# A nanobody against a Campylobacter integrase DNA-binding domain-containing protein

The target is an integrase DNA-binding domain-containing protein from Campylobacter.

Target sequence, possibly a single domain: MSNIAKTFLQDRDIKKLIPKERQHKRAVGNPKELYIFVNPKGTKTFSLKYKPSTYDKEQYIKIGQWRENIFTTQIARQKAIQILIEINNGKDIHTLRDEKR

Starting nanobody, numbered sequentially rather than by an antibody scheme: QVQLQESGGGLVQAGGSLRLSCAASGSISGDNPVGWYRQAPGKQREFVAISYGELTYYAGSVKGRFTISRDNAKNTVYLQMNSLEPEDTAVYYCNVFEGNRFYWGQGTQVTVSA

Here is the predicted structure of the unmutated complex.
């Protein structure tokens, strides 16, 4: 019997993600909408998957670049929750990212 | 699709307490962010509390007075409100983040009299 399957990625798992020829993503989990994007040049960026009620397509809200011991999965999860709070405080996703109006 | 129903609101004297409930029709888990928001007449909806896993956050105006909790077996989220003040008067809404989107209840009225 193998060990219990990992439900959420940890910082050591993100560290092991290998760049590919194209950008790829992995679910980080906790929340399940948290993702990590790996660019071909090796940068790794957390994003939150969100579908606005007024728009038909899912979006990825950029949270920040993973950096070992500096911008961790715990920080990304805390910031993801702050984004959810801001969305419901009368701001939409475009307002949260910049002031383009 | 998740349906939410708030209950437990009412009229209470300043300094009193109320416990709000938010019952969900579908399963919610510790992996689903759940929150409470409120809207007073003529004001914008504002954040009150959010719970996700072991993380909880409160608006500064309610920290130390309000407590969010959940009973996963009953698919229910609670907001215990203590030391209520007239400025806490509002319609209180719960929500859950599921399937990349938010689902909201219809709200329950809380009125705090001096």

Nothing here is measured in a laboratory: the structures are computed, and each outcome is predicted from the modelled interface.

Against the starting design, the F97W variant loses on predicted affinity. Phe97, in the binder's CDR3 loop, rests against the target's Glu33, Tyr50 and Leu84. Tryptophan is also aromatic, but its double ring may be too large for this space. The variant cannot be placed reliably on the target, so crowding is only an inference.

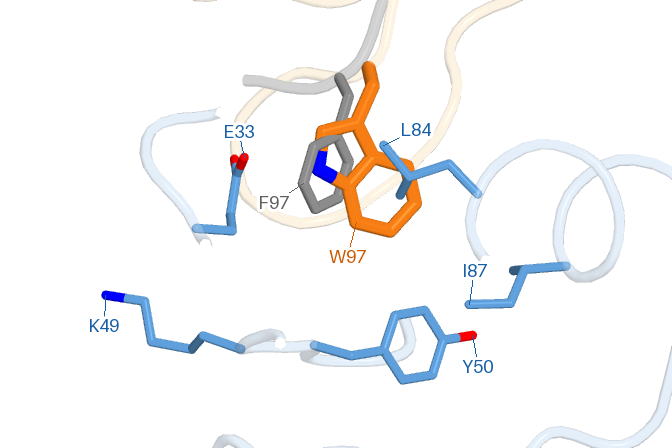
The F97W edit, with the old side chain in gray, the new one in orange, and target residues including Glu33, Tyr50 and Leu84 in blue. Throughout, dashed lines are the polar contacts of just the one model drawn; the description keeps to bonds found in a majority of the models.

Predicted binding strength for the Y52D+F97W variant is far lower than for the starting design. The binder's Tyr52, in CDR2, hydrogen bonds to the target's Asn30 and lies against Pro31 and Ile81. No dependable pose emerges for the variant. Since the loss is larger than with F97W alone, aspartate appears to add a penalty, perhaps by bringing a charge to a partly nonpolar surface.

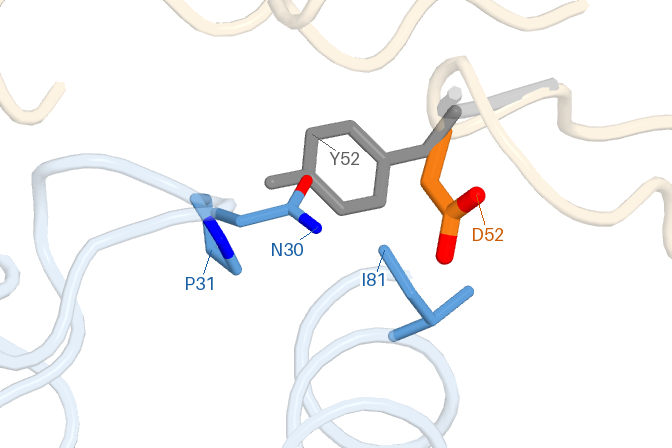
The Y52D edit, with the variant laid onto the earlier pose, near target Asn30, Pro31 and Ile81.

Once F97V is introduced, the modelled interaction weakens sharply relative to the starting design, and the binder's placement becomes uncertain. Valine is hydrophobic but short and branched, and probably cannot span the target's Glu33, Tyr50 and Leu84 as the phenyl ring does. Phe97 stays.

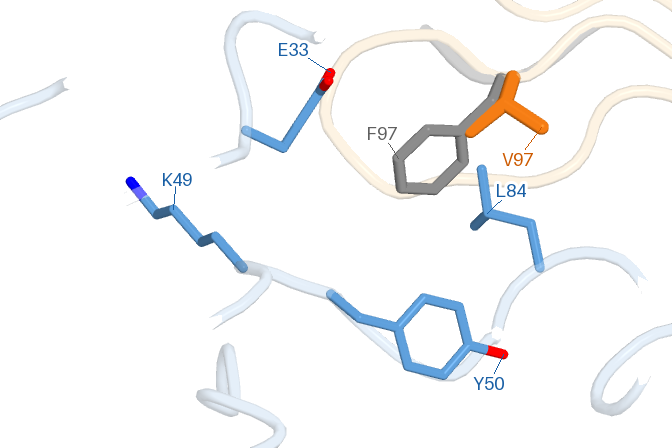
The F97V edit beside target Glu33, Lys49, Tyr50 and Leu84.

Carrying E54D, the nanobody is predicted to bind more strongly than the starting design, and it becomes the best design so far. Neither glutamate nor aspartate at this CDR2 position keeps a steady contact with the target. The differences appear in the binder's framework: Gln44 now touches target Gly90, Arg45 forms a backbone hydrogen bond with that glycine, and Tyr93 meets target Ile93, while Tyr37 loses its hydrogen bond to target Asn88. The contacts do not explain how shortening residue 54 brings this about.

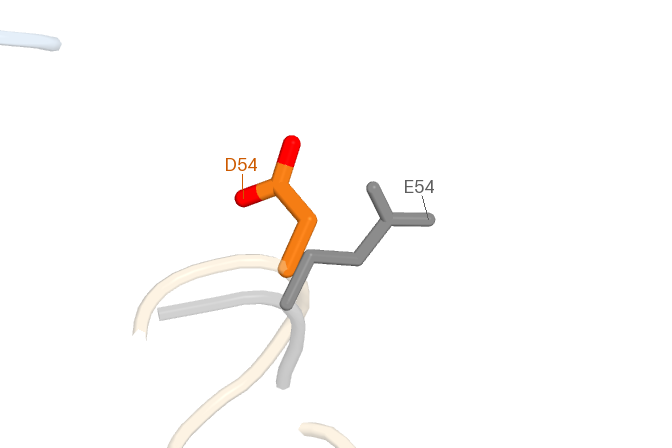
The E54D edit, with no target residue close enough to be drawn.

With P33I, predicted affinity is greatly diminished versus the best design so far. Pro33, in the binder's CDR1, nestles among the target's Pro31, Ile81 and Leu84. Isoleucine would seem to suit such nonpolar company, yet the variant has no well-defined pose. Proline's compact ring, or the restraint it puts on the backbone, may matter more than added hydrophobic surface.

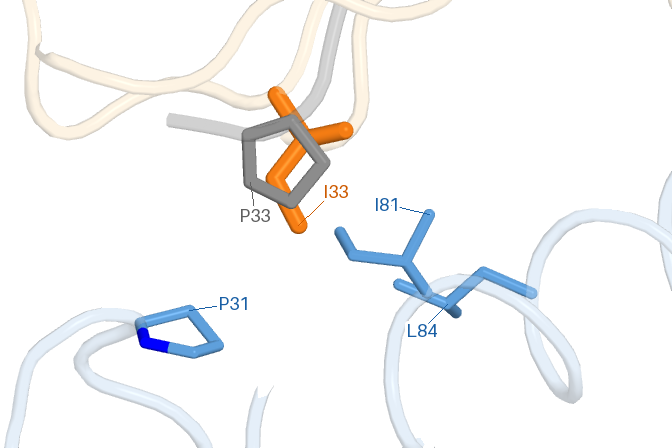
The P33I edit among target Pro31, Ile81 and Leu84.

Against the best design so far, the E98K variant loses heavily on predicted affinity. Glu98, in the binder's CDR3, forms a salt bridge with the target's Lys32. Reversing the charge removes that attraction and would set two positive groups side by side. This is a plausible cause, although the new complex is too uncertain to show it.

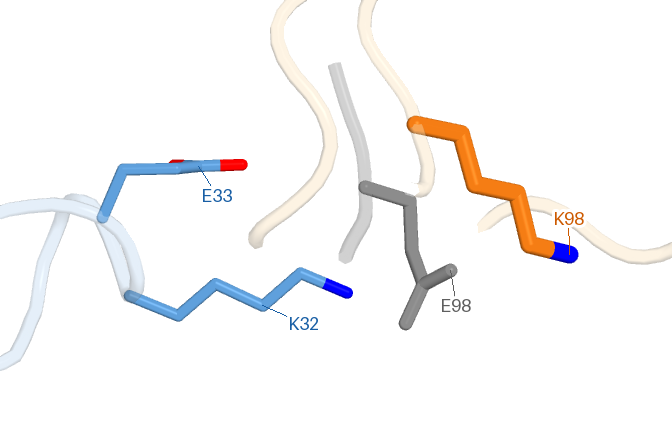
The E98K edit next to target Lys32 and Glu33.

Computed binding strength for the Y52S variant is higher than for the best design so far, and the edit is carried forward with E54D. Before the edit, binder Tyr52 touches the target's Asn30, Pro31, Arg77 and Ile81 and hydrogen bonds to the Arg77 backbone. Serine keeps only the Ile81 contact, and binder Trp104 also parts from target Leu96. Lost contacts do not explain a gain, but a small, neutral side chain may let the surrounding surfaces settle together with less strain.

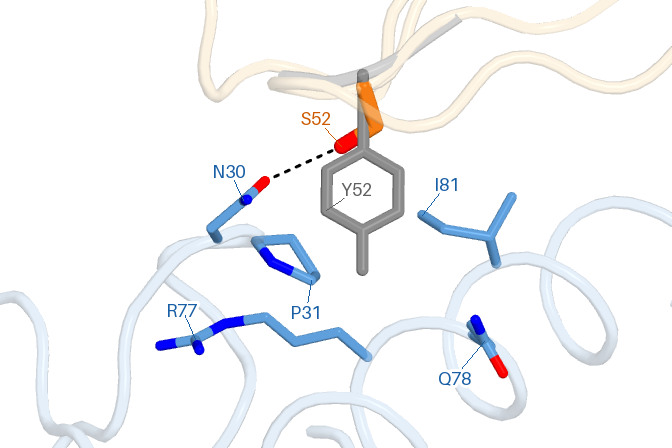
The Y52S edit with target Asn30, Pro31, Arg77, Gln78 and Ile81.

Once Y57F is introduced, the predicted interaction stays about as strong as in the best design so far. Tyr57, in the binder's CDR2, touches only the target's Ile81, whereas phenylalanine also reaches Gln78, Gln82 and Ile85 along the same helix. The hydroxyl appears dispensable, but the wider contact brings no clear benefit, and Tyr57 is kept.

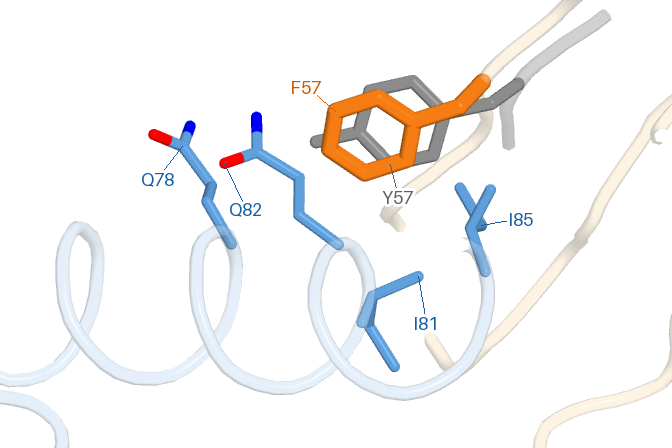
The Y57F edit alongside target Gln78, Ile81, Gln82 and Ile85.

Carrying F102Y, the nanobody is expected to be a much weaker binder than the best design so far. Its Phe102, in CDR3, sits among the target's Tyr50, Leu84, Ile87 and Asn88. With tyrosine there, no trustworthy pose is found. The added hydroxyl may lack room in this largely nonpolar site, or be shielded from water without finding a hydrogen-bond partner.

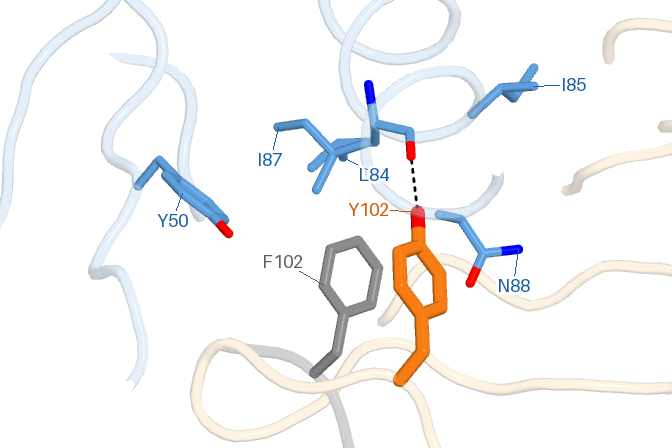
The F102Y edit with nearby target residues, including Tyr50, Leu84, Ile87 and Asn88.

With F97H, predicted affinity falls far below that of the best design so far. Histidine offers a flat ring in place of the binder phenylalanine that meets target Glu33, Tyr50 and Leu84, but it is smaller and more polar. Its contacts cannot be assigned with confidence. The result suggests that a ring alone is insufficient, and that Tyr50 and Leu84 favor a nonpolar partner of the proper size.

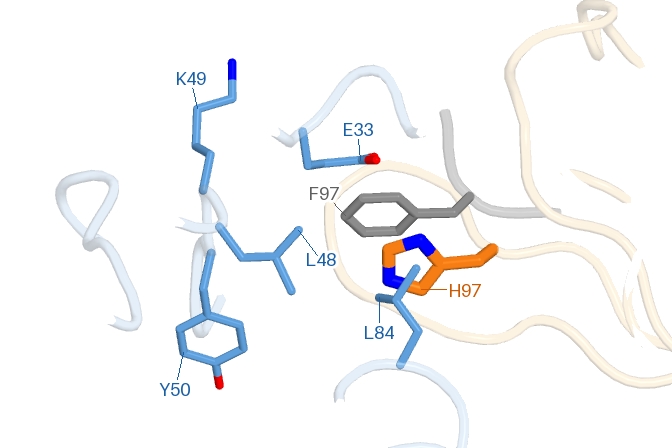
The F97H edit near target Glu33, Leu48, Lys49, Tyr50 and Leu84.

Against the best design so far, the R101H variant loses on predicted affinity. Arg101, in the binder's CDR3, only grazes the target's Lys51 and Thr54, and histidine grazes Lys51 alone. Removing a positive charge near a lysine might look helpful, and these marginal contacts do not account for the loss. Arg101 stays.

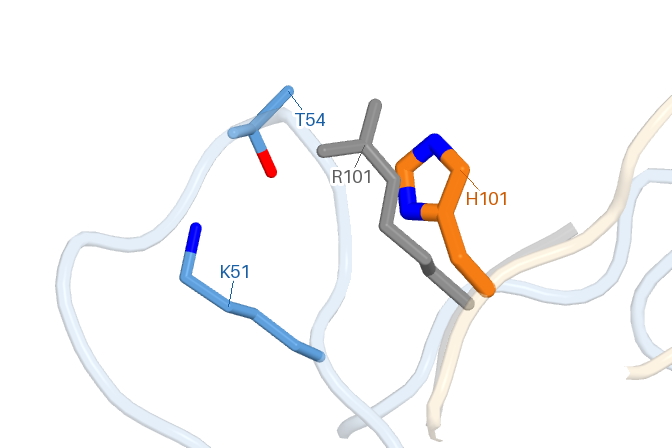
The R101H edit beside target Lys51 and Thr54.

Modelled binding strength for the F97R variant is far lower than for the best design so far. In place of phenylalanine's packing, the binder's arginine makes a salt bridge with target Glu33, but it also approaches the positive Lys32. The pose shifts. Binder Tyr37 and Phe102 gain contact with target Ile85, and binder Tyr57 with target Gln78, while binder Pro33 leaves target Pro31 and Leu84, and Tyr37 leaves target Asn88. The salt bridge seems poor compensation for the disturbed nonpolar fit.

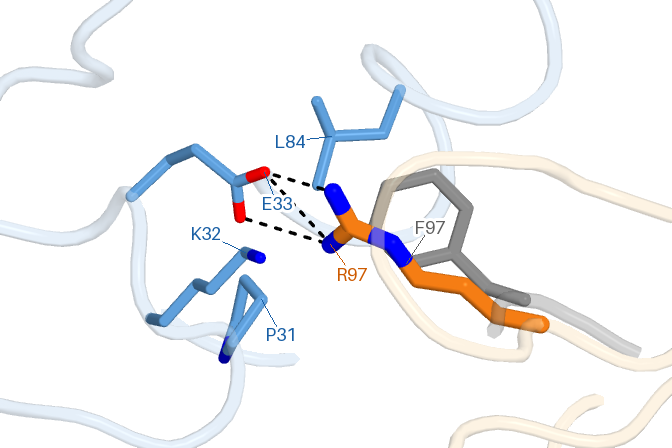
The F97R edit, with the old binder laid onto the new pose, near target Pro31, Lys32, Glu33 and Leu84.

Once N95E+N100E is introduced into the best design so far, the predicted interaction weakens greatly. In the binder's CDR3, Asn95 only brushes target Asn88. Binder Asn100 is more engaged: it lies against the target's Lys49 and Tyr50, hydrogen bonds through its backbone to Glu33 and Lys51, and also bonds to Glu58. The variant has no reliable pose. A glutamate at position 100 could be repelled by the target's Glu33 and Glu58, but neither edit is tested alone, so either may be responsible.

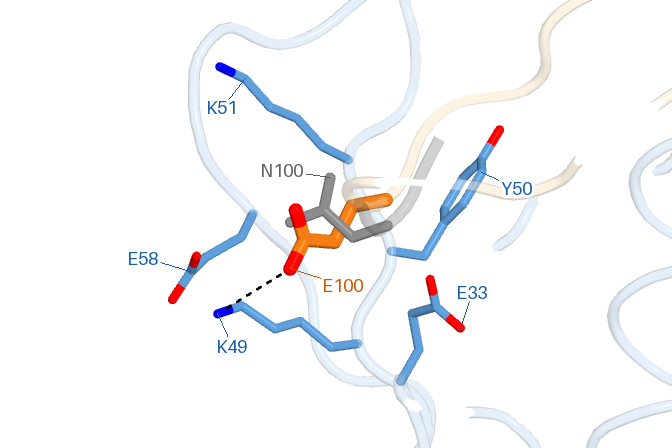
The N100E edit with target Glu33, Lys49, Tyr50, Lys51 and Glu58.

Carrying S52W, the nanobody is predicted to bind much more weakly than the best design so far. Binder Ser52 touches only target Ile81, while tryptophan adds Asn30, Pro31 and Arg77, with a hydrogen bond to Asn30. This largely restores the footprint of the earlier tyrosine. Both aromatic residues fare worse than serine despite touching more of the target, which suggests that bulk here carries a cost.

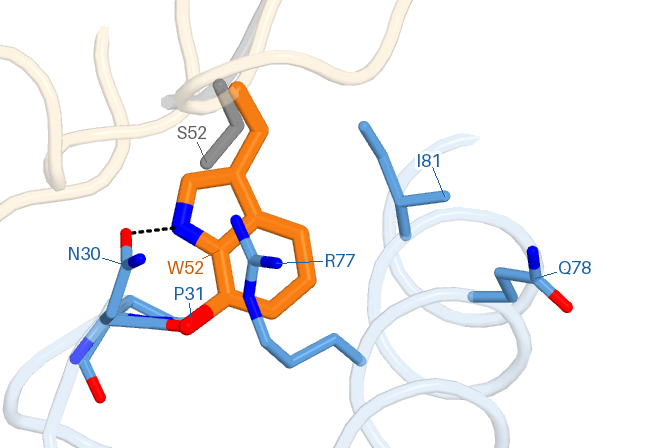
The S52W edit near target Asn30, Pro31, Arg77, Gln78 and Ile81.

With I50S, computed affinity is much diminished versus the best design so far. Ile50, in the binder's CDR2, bridges the target's Ile81 and Ile85, one helical turn apart. Serine reaches only Ile85. Binder Tyr57 gains a contact with Ile85 and a hydrogen bond to the backbone of target Gln78, but these apparently cannot replace a hydrophobic side chain covering both isoleucines.

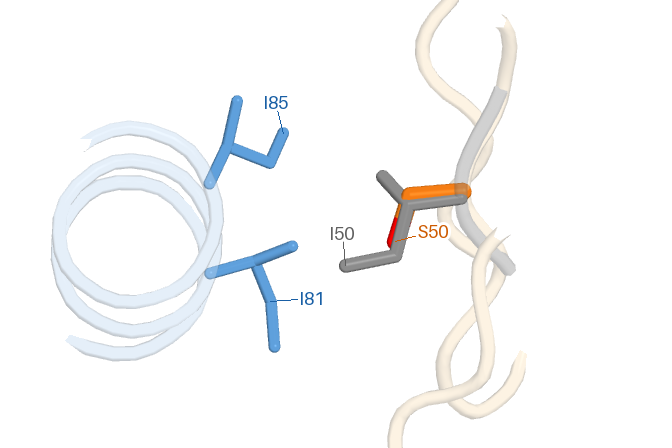
The I50S edit opposite target Ile81 and Ile85.

Against the best design so far, the D31S+N100A variant wins on predicted affinity, and both edits are carried forward. In CDR1, binder Ser31 keeps aspartate's contact with target Asn30 and adds Phe8. Binder Ala100 gives up the hydrogen bond to target Glu58 but retains the backbone bonds to Glu33 and Lys51 and the contacts with Lys49 and Tyr50. Both it and binder Arg101 now lean against target Lys51. Removing a charge near Phe8 may help, as may a closer approach of CDR3, but the two contributions cannot be separated.

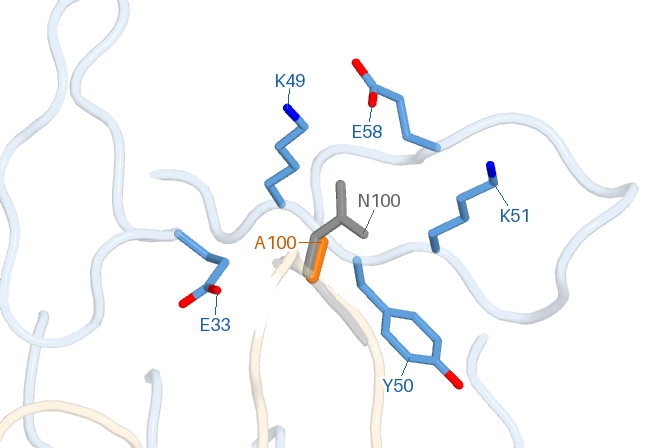
The N100A edit beside target Glu33, Lys49, Tyr50, Lys51 and Glu58.

Predicted binding strength for the F97V+F102L variant is far lower than for the best design so far. The binder's two phenylalanines share the target's Tyr50 and Leu84, with Phe102 extending to Ile87 and Asn88. Smaller aliphatic side chains probably leave this surface poorly filled, though the variant's position is unresolved. F97V alone is already very damaging in the starting design, so the effect of F102L remains unknown.

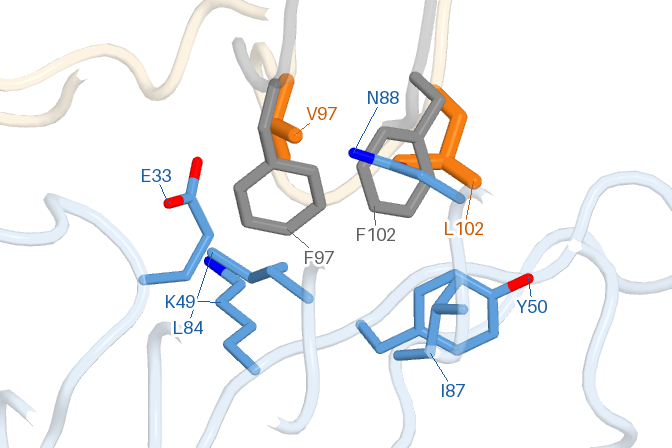
The F97V+F102L edits with target Glu33, Lys49, Tyr50, Leu84, Ile87 and Asn88.

The best design overall carries D31S+Y52S+E54D+N100A. It is predicted to bind far better than the starting nanobody, and its interface is modelled with confidence.

Final sequence: QVQLQESGGGLVQAGGSLRLSCAASGSISGSNPVGWYRQAPGKQREFVAISSGDLTYYAGSVKGRFTISRDNAKNTVYLQMNSLEPEDTAVYYCNVFEGARFYWGQGTQVTVSA

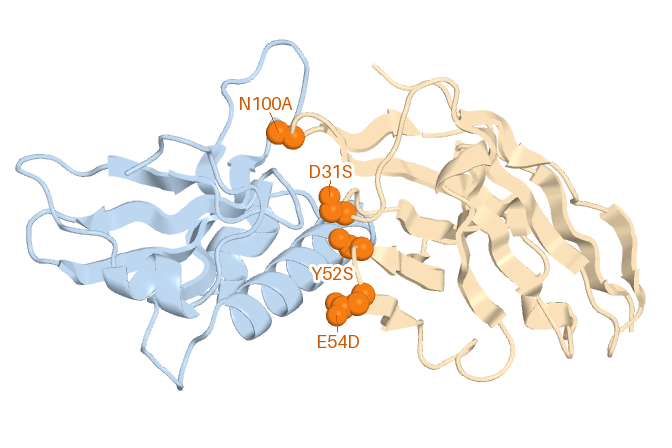
The whole final complex, with the target in pale blue, the binder in pale orange, and the side chains changed by D31S+Y52S+E54D+N100A as orange spheres.

The predictions favor a binder that closely covers the target's nonpolar surface formed by Pro31, Tyr50 and the helical residues Ile81, Leu84, Ile85 and Ile87. On the binder, this calls for a compact proline at 33, a hydrophobic isoleucine at 50, and phenylalanines at 97 and 102. Position 97 appears especially exacting, since larger, smaller, polar and charged replacements all fare worse. Beside this core, the predictions favor an acidic residue at binder position 98 to pair with target Lys32, and arginine over histidine at 101, while position 57 accepts tyrosine or phenylalanine.

Small, neutral side chains are favored at other binder positions: serine at 52 and, as a pair, serine at 31 with alanine at 100, where the backbone supplies the hydrogen bonds. Aspartate is preferred to glutamate at 54 without steadily touching the target. The predictions argue against bulk at 52, a positive charge at 98, a hydroxyl on the ring at 102 and a small polar residue at 50. They also disfavor glutamates introduced together at 95 and 100, and probably a negative charge at 52.